Engineer: The target is bL21, a protein of the bacterial large ribosomal subunit. The site is a patch of strands and adjoining loops, rich in acidic side chains, and the binder is a nanobody.

Target sequence: MYAVVETGGKQYRVQEGDSLVVERLDAPADGEVALERVLLVADGETCKVGTPVVDGARVVARVEKHLRGPKVTVFTYKAKKNQHRKLGHRQELTRLRIEKIEG

Starting nanobody: EVQLVESGGGVVQPGGSLRLSCAASGFTFRDYSMYWYRQAAGIERELIASISTYGNTRYVDSVKGRFTISRDNSENTMYLQMNSLRAEDTGLYYCAANEAYSVLTGRGTKYWGQGTLVTVSS

In silico complex, binder last:
């Protein structure tokens, strides 16, 4: 059984037990997260396809941790007179454990 | 009105057992994951055990094998069975309830109880 879910403008194919890294969510560590934008649920010989979402379906996940991606140096090309700066940036992310596909 | 009411705290000798309860009202209990936190004097409140809406349990290493979290959705109550208690288990024990965070709405409600005191001493 797997589902396709949409979050942060991206689609992910998931099964129960999978680990998934998505854009940062405002959920507490070890907390449950509901992913309600389920585009497809495939269960062996059956397949429910959303229009655009599968009604009544959701994927329940647990927040394993919030993390930052690798530090990325951002360099601006519009230098003001006498000013050059390197800006560090790290993408904010959340790692999820897929616990249950409902639907 | 939402309430989380802890009970079952008390004084116990090392090696003893206690059973804590957290009675919930004012929300749909089965839709919330439930948590036990512990706060010792002078220390930040720490998560020690959790139980999901579908019954998955997790524990921190310091209590694993000694503590058991459970829930009864028909009674709107969560429990913590504490066995083999040690002096370092002394503290205030809080229950908490978190609604699953909805990515669709960006919302997830959190509630806290008032705490129940556990003292482990000779």
């Amino acid at each position: 059984m797997y589902a396709v879910v949409e979050t942060g403008g991206k689609q992910y194919r998931v099964q129960e037990g999978d680990s998934l890294v998505v854009e940062r969510l405002d959920a507490p560590a070890d907390g449950e997260v509901a992913l309600e934008r389920v585009l497809l649920v495939a269960d062996g010989e059956t397949c429910k396809v959303g229009t655009p979402v599968v009604d009544g379906a959701r994927v329940v996940a647990r927040v394993e941790k919030h993390l930052r991606g690798p530090k990325v140096t951002v360099f601006t090309y519009k230098a003001k007179k006498n000013q050059h700066r390197k800006l560090g940036h790290r993408q904010e992310l959340t790692r999820l454990r897929i616990e249950k596909i409902e639907g | 009105e939402v309430q989380l009411v802890e009970s079952g705290g008390g004084v116990v000798q090392p090696g003893g057992s206690l059973r804590l309860s957290c009675a919930a009202s004012g929300f749909t209990f089965r839709d919330y994951s439930m948590y036990w936190y512990r706060q010792a004097a002078g220390i930040e409140r720490e998560l020690i055990a959790s139980i999901s809406t579908y019954g998955n349990t997790r524990y921190v290493d310091s209590v694993k094998g000694r503590f058991t979290i459970s829930r009864d959705n028909s009674e709107n109550t969560m429990y913590l069975q504490m066995n083999s208690l040690r002096a370092e288990d002394t503290g205030l024990y809080y229950c908490a309830a978190n609604e699953a965070y909805s990515v669709l709405t960006g919302r997830g409600t959190k509630y806290w109880g008032q705490g129940t005191l556990v003292t482990v001493s000779s």

Analyst: The structures here are computer models, and every effect on binding is predicted from them, not measured. Numbering runs sequentially along each chain, without an antibody scheme.

Engineer: What does leucine in place of Ala100 do in the binder's CDR3?

Analyst: It is expected to help. Alanine rests against the target's Glu32, while leucine also reaches Val33 and Ala34, probably burying more of that strand. This becomes the best design so far.

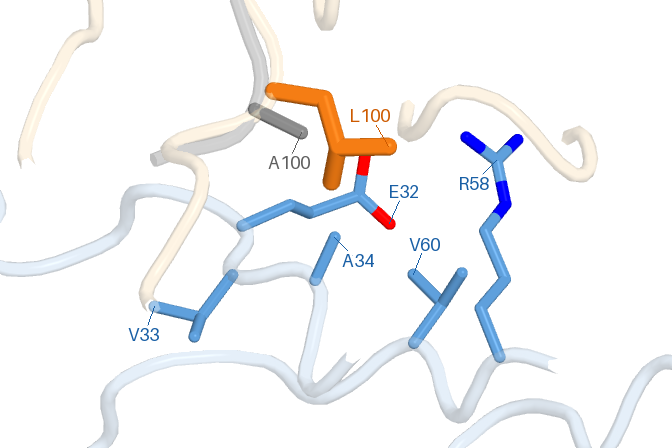
Leucine (orange) in place of Ala100 (gray), with target residues including Glu32, Val33 and Ala34 in blue. Only one of the repeated predictions is pictured each time, with dashes for its possible hydrogen bonds; the text goes by what most predictions agree on, which may be fewer bonds.

Engineer: Building on that, what about serine in place of Arg58 in CDR2?

Analyst: The predicted effect is neutral, so arginine stays. It lies against the target's Arg62, whereas serine finds no lasting partner. Losing that packing may offset the relief of separating like charges.

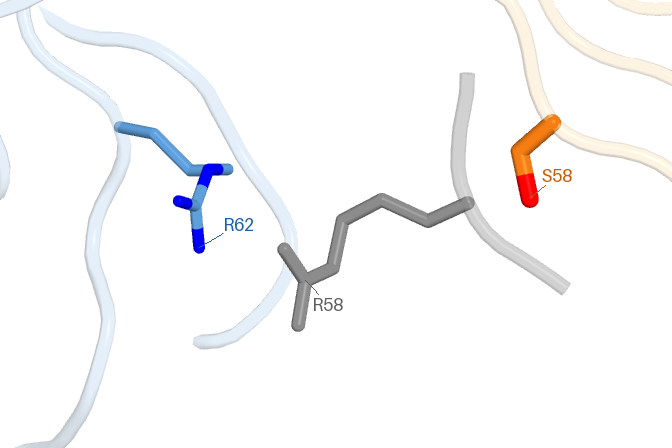
Serine in place of the binder's Arg58, with target Arg62.

Engineer: And asparagine in place of the binder's Glu99, in CDR3?

Analyst: That is expected to hurt, and is not kept. Either residue only grazes the target's Glu32, and the binder's Ser33 and Ser52 actually gain contact with it, so the contacts don't explain the loss.

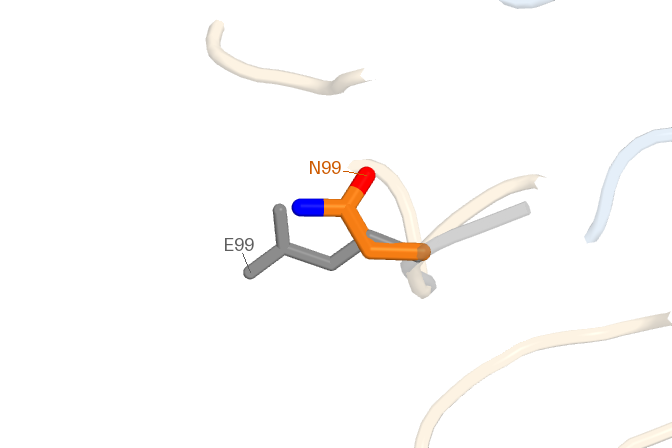
Asparagine in place of the binder's Glu99, with no target residue near enough to draw.

Engineer: Phenylalanine in place of Tyr54, in CDR2?

Analyst: Little change is expected. Tyrosine leans on the target's Val60, and phenylalanine adds the target's Glu99 and Lys100 without evident benefit. Tyrosine stays.

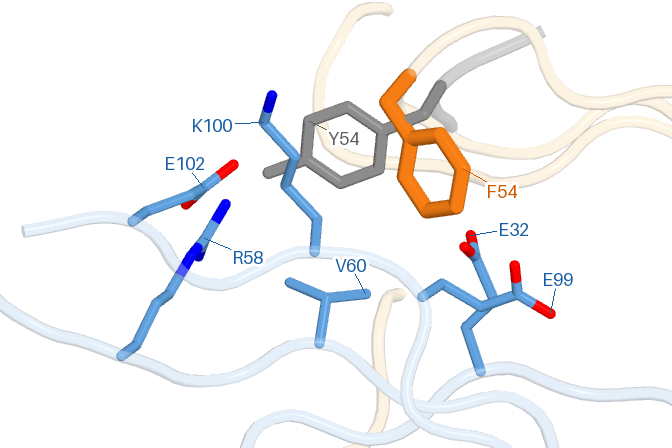
Phenylalanine in place of Tyr54, with target Val60, Glu99 and Lys100.

Engineer: How does arginine in place of Ser102 fare in CDR3?

Analyst: The predicted effect is strongly negative. Serine hydrogen-bonds to the target's Glu36, and with arginine the nanobody cannot be placed reliably. The charge looks suitable, but the long side chain may not fit where a small hydroxyl does.

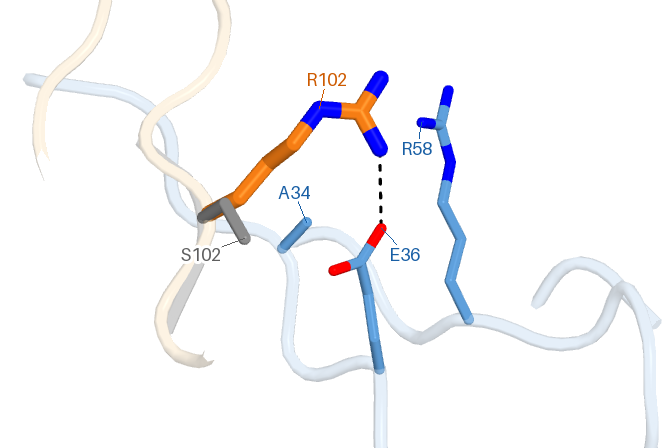
Arginine in place of Ser102, with target Ala34, Glu36 and Arg58.

Engineer: Phenylalanine in place of Tyr35, in CDR1?

Analyst: It is expected to hurt badly. Tyrosine hydrogen-bonds to the backbone of the target's Asp30. Phenylalanine lacks the hydroxyl, and the modelled complex becomes uncertain, suggesting that this bond is an anchor.

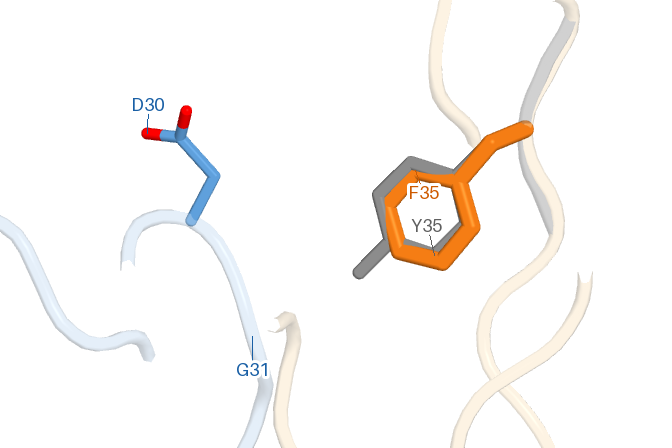
Phenylalanine in place of Tyr35, overlaid on the earlier design's pose, with target Asp30 and Gly31.

Engineer: What about phenylalanine in place of Tyr101, in CDR3?

Analyst: The prediction hardly moves, and tyrosine stays. A hydrogen bond to the backbone of the target's Asp26 disappears, but either ring covers Asp26, Ala27 and Val33, and the main chain still pairs with Glu32 and Ala34. This hydroxyl seems dispensable.

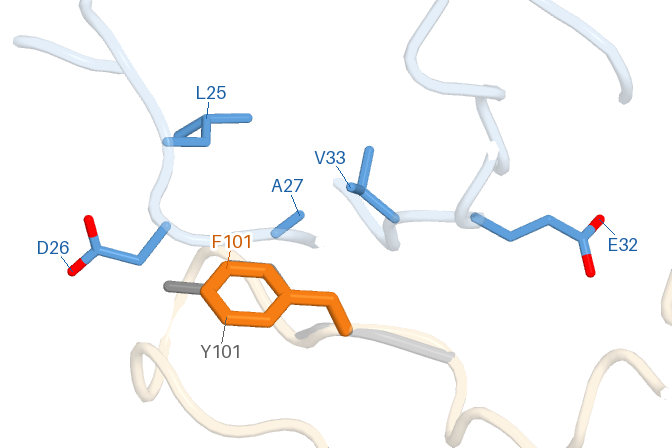
Phenylalanine in place of Tyr101, with target Asp26, Ala27 and Val33.

Engineer: Suppose a design has isoleucine in place of Ser52 in CDR2, and aspartate in place of Ser102.

Analyst: The predicted effect is very negative. Ser52 only brushes the target's Glu32, while Ser102 bonds to its Glu36, and with both replaced no dependable arrangement emerges. Aspartate might repel Glu36, or isoleucine might crowd the interface, but the two can't be separated.

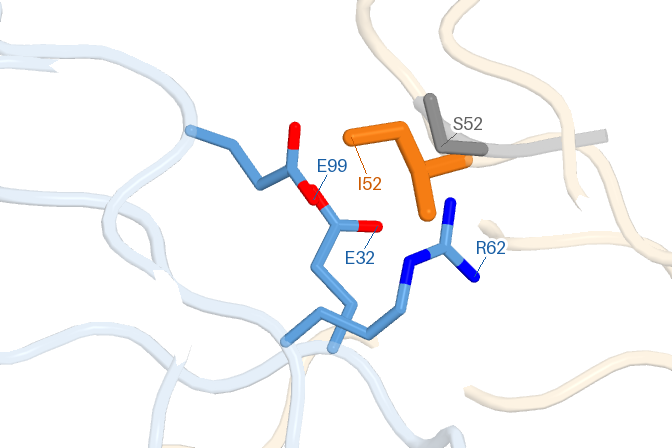
Isoleucine in place of Ser52, with target Glu32, Arg62 and Glu99.

Engineer: Tryptophan in place of Val103, in CDR3?

Analyst: That is expected to hurt a great deal. Valine nestles against the target's Leu25, Ala34 and Leu35 while its backbone bonds to Ala34 and Glu36. Tryptophan leaves the nanobody's position in doubt, plausibly because its bulk forces the backbones apart.

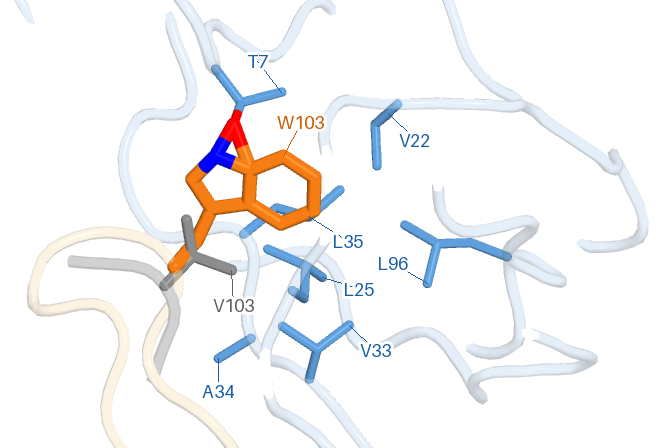
Tryptophan in place of Val103, with target Leu25, Ala34 and Leu35.

Engineer: Glycine in place of Ser52?

Analyst: The predicted effect is positive. Like serine, glycine scarcely meets the target's Glu32, but the binder's Ser33 now settles against that glutamate, perhaps because there is more room. Gly52 joins Leu100 in the best design so far.

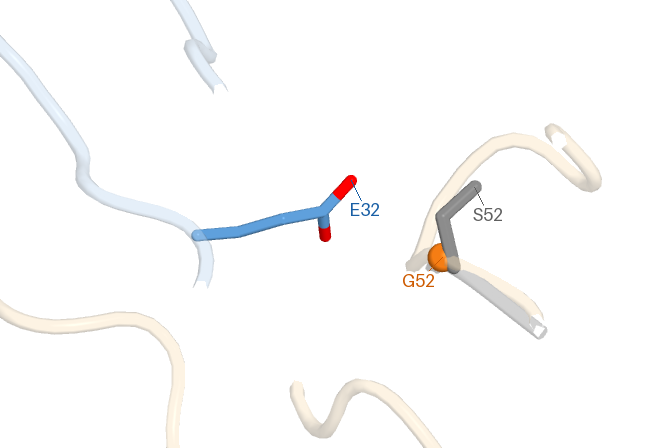
Glycine in place of Ser52, with target Glu32.

Engineer: And asparagine in place of Leu100?

Analyst: It is expected to hurt severely. Leucine here spans the target's Glu32, Val33, Ala34 and Val60, while asparagine yields no trustworthy complex. A polar amide is probably a poor match for that largely nonpolar surface.

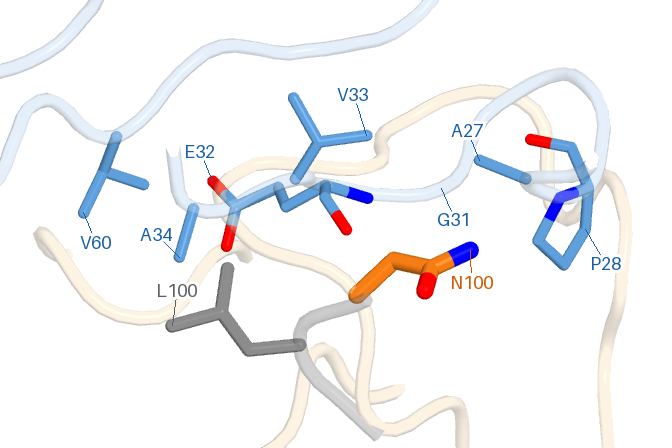
Asparagine in place of Leu100, overlaid on the earlier design's pose, with target Glu32, Val33, Ala34 and Val60.

Engineer: Arginine in place of Gly52?

Analyst: The predicted effect is negative, so glycine stays. Arginine reaches much further, forming a salt bridge with the target's Asp30, bonding to its backbone and touching Glu32 and Arg62. However, the binder's Tyr35 loses its bond to Asp30, and Ser33 its packing on Glu32. Those losses, with repulsion from Arg62, may outweigh the gains.

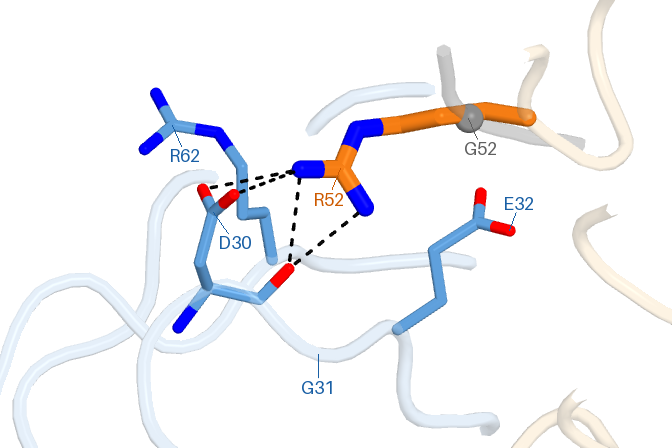
Arginine in place of Gly52, with target Asp30, Glu32 and Arg62.

Engineer: What of glutamate in place of Thr53 in CDR2, together with isoleucine in place of Leu100?

Analyst: The pair is expected to hurt greatly. Threonine packs against and hydrogen-bonds to the target's Glu32. Glutamate gives that up and sits near the target's acidic Glu32 and Glu102, though it pairs with the target's Arg58. Isoleucine keeps leucine's partners, while the binder's Val103 loses its backbone bond to Glu36. Glutamate is the likelier cause, but neither edit is isolated.

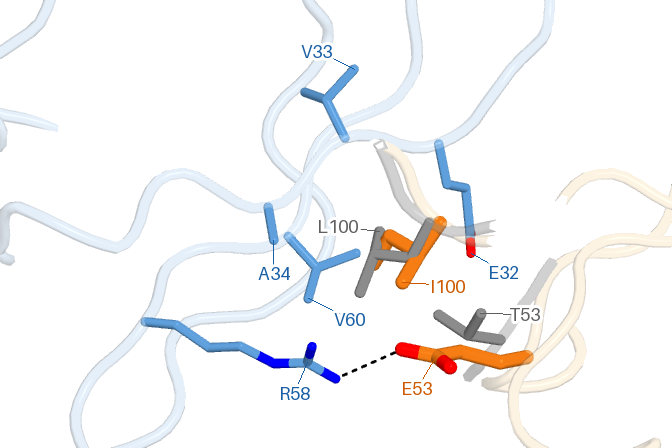
Glutamate in place of Thr53 and isoleucine in place of Leu100, with target Glu32, Val33, Arg58 and Val60.

Engineer: Glycine in place of Ser33, in CDR1?

Analyst: This is expected to help, and it carries forward. Contact with the target's Glu32 fades here, but the binder's Asn56 gains a hydrogen bond to the target's Glu99, and its Asn98 meets the target's Pro28. Removing the side chain may let neighbouring loops seat better.

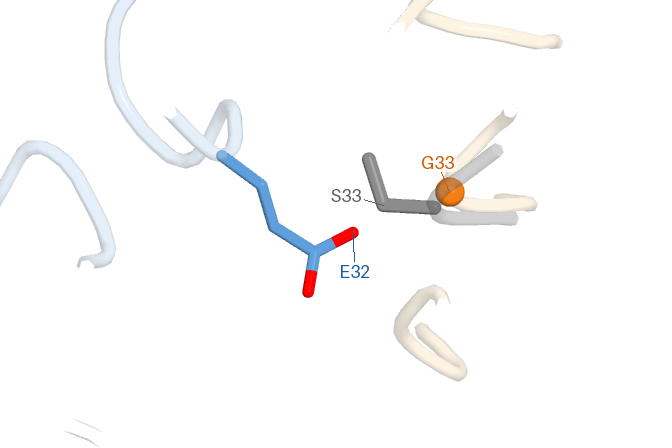
Glycine in place of Ser33, with target Glu32.

Engineer: How about phenylalanine in place of Tyr54, now with serine in place of Lys110 in CDR3?

Analyst: Their predicted effect is positive, and both enter the best design so far. Phenylalanine keeps tyrosine's contact with the target's Val60 and Lys100 and adds its Glu99. Lys110 has no regular partner, while serine just skims the target's Pro28. Phenylalanine alone is neutral in an earlier design, so the benefit could come from serine, the combination or the changed surroundings.

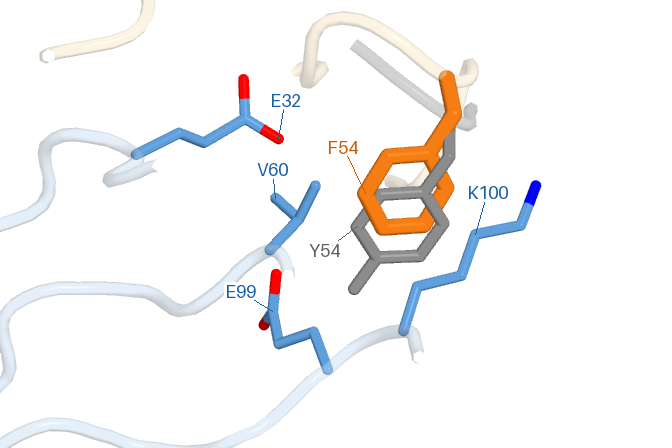
Phenylalanine in place of Tyr54, with target Val60, Glu99 and Lys100.

Engineer: Glycine in place of Ser102, with glutamine in place of Leu104, both in CDR3?

Analyst: Together they are expected to hurt markedly. Glycine loses serine's hydrogen bond to the target's Glu36 and only grazes Ala34. Glutamine retains leucine's contact with the target's Arg37, but neither its packing nor its backbone bond with Glu36. Releasing Glu36 probably matters, though each edit's share is unknown.

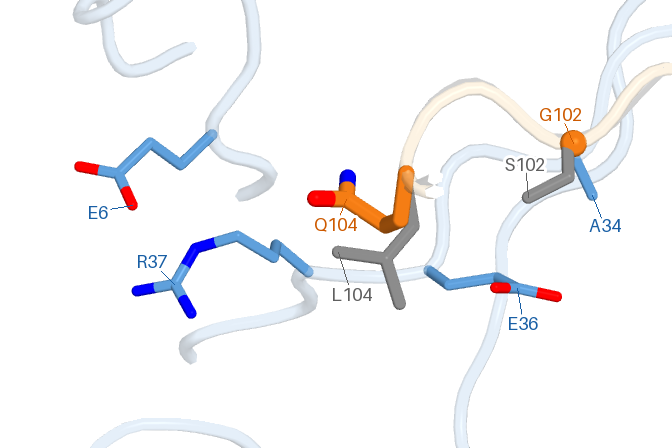
Glycine in place of Ser102 and glutamine in place of Leu104, with target Ala34, Glu36 and Arg37.

Engineer: What does phenylalanine in place of Tyr101 do in the best design so far?

Analyst: Again, no real change is expected. The ring still lies on the target's Asp26, Ala27 and Val33, with the backbone pairing intact. Tyrosine is retained.

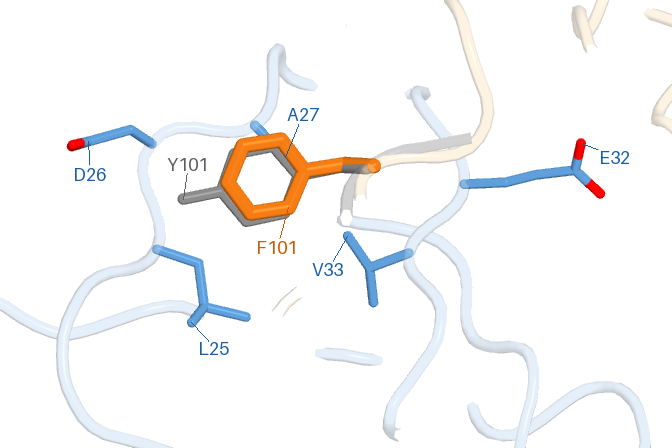
Phenylalanine in place of Tyr101, with target Leu25, Asp26, Ala27 and Val33.

Engineer: And tyrosine in place of Phe54, with asparagine in place of the binder's Glu99?

Analyst: The predicted effect is sharply negative. Tyrosine hydrogen-bonds to the target's Glu99 but leaves its Val60 and Lys100. Asparagine, like glutamate, hardly reaches the target's Glu32, and the binder's Val103 gains contact with Ala34. Singly, in an earlier design, asparagine is unfavorable and the two rings are comparable, which casts suspicion on asparagine. The contacts don't account for so large a drop.

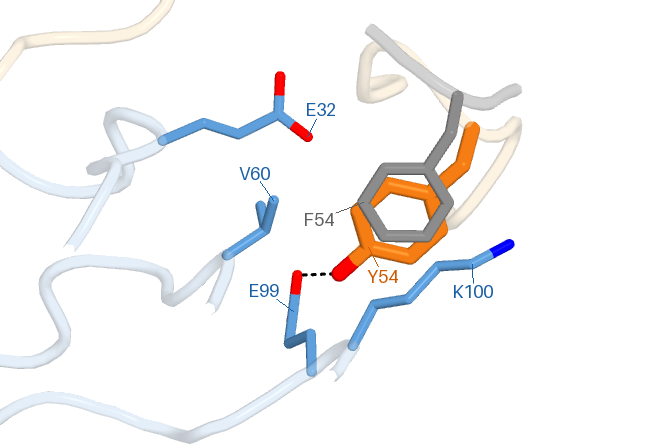
Tyrosine in place of Phe54, with target Val60, Glu99 and Lys100.

Engineer: Which design ranks highest overall?

Analyst: The one carrying Gly33, Gly52, Phe54, Leu100 and Ser110. It is predicted to bind far better than the start, and its interface is modelled with confidence.

Its sequence: EVQLVESGGGVVQPGGSLRLSCAASGFTFRDYGMYWYRQAAGIERELIASIGTFGNTRYVDSVKGRFTISRDNSENTMYLQMNSLRAEDTGLYYCAANELYSVLTGRGTSYWGQGTLVTVSS

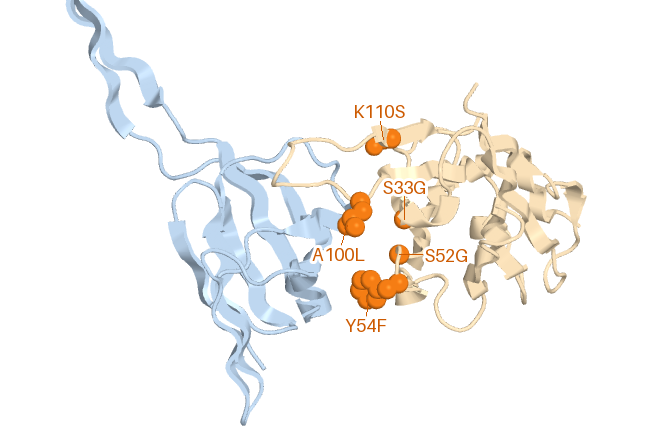
The whole final complex, with the target pale blue, the binder pale orange and side chains that differ from the start as orange spheres.

Engineer: So what does this target want from a binder?

Analyst: The predictions favor a CDR3 whose backbone pairs with the target's strand around Glu32 to Ala34. On the binder, that means a hydrophobic leucine at 100, an aromatic ring at 101 and a compact valine at 103, with Ser102 and Leu104 holding the target's Glu36. Elsewhere they favor Tyr35's hydroxyl for the target's Asp30 backbone, Thr53 against its Glu32, and glycine at binder positions 33 and 52. Phe54, near the target's Val60, is favored together with Ser110.

They disfavor a polar amide at binder position 100, great bulk at 102 or 103, asparagine at 99 and probably acids facing the target's glutamates. Positive charge is no shortcut on this acidic site either, since arginine at 52 or 102 is expected to hurt.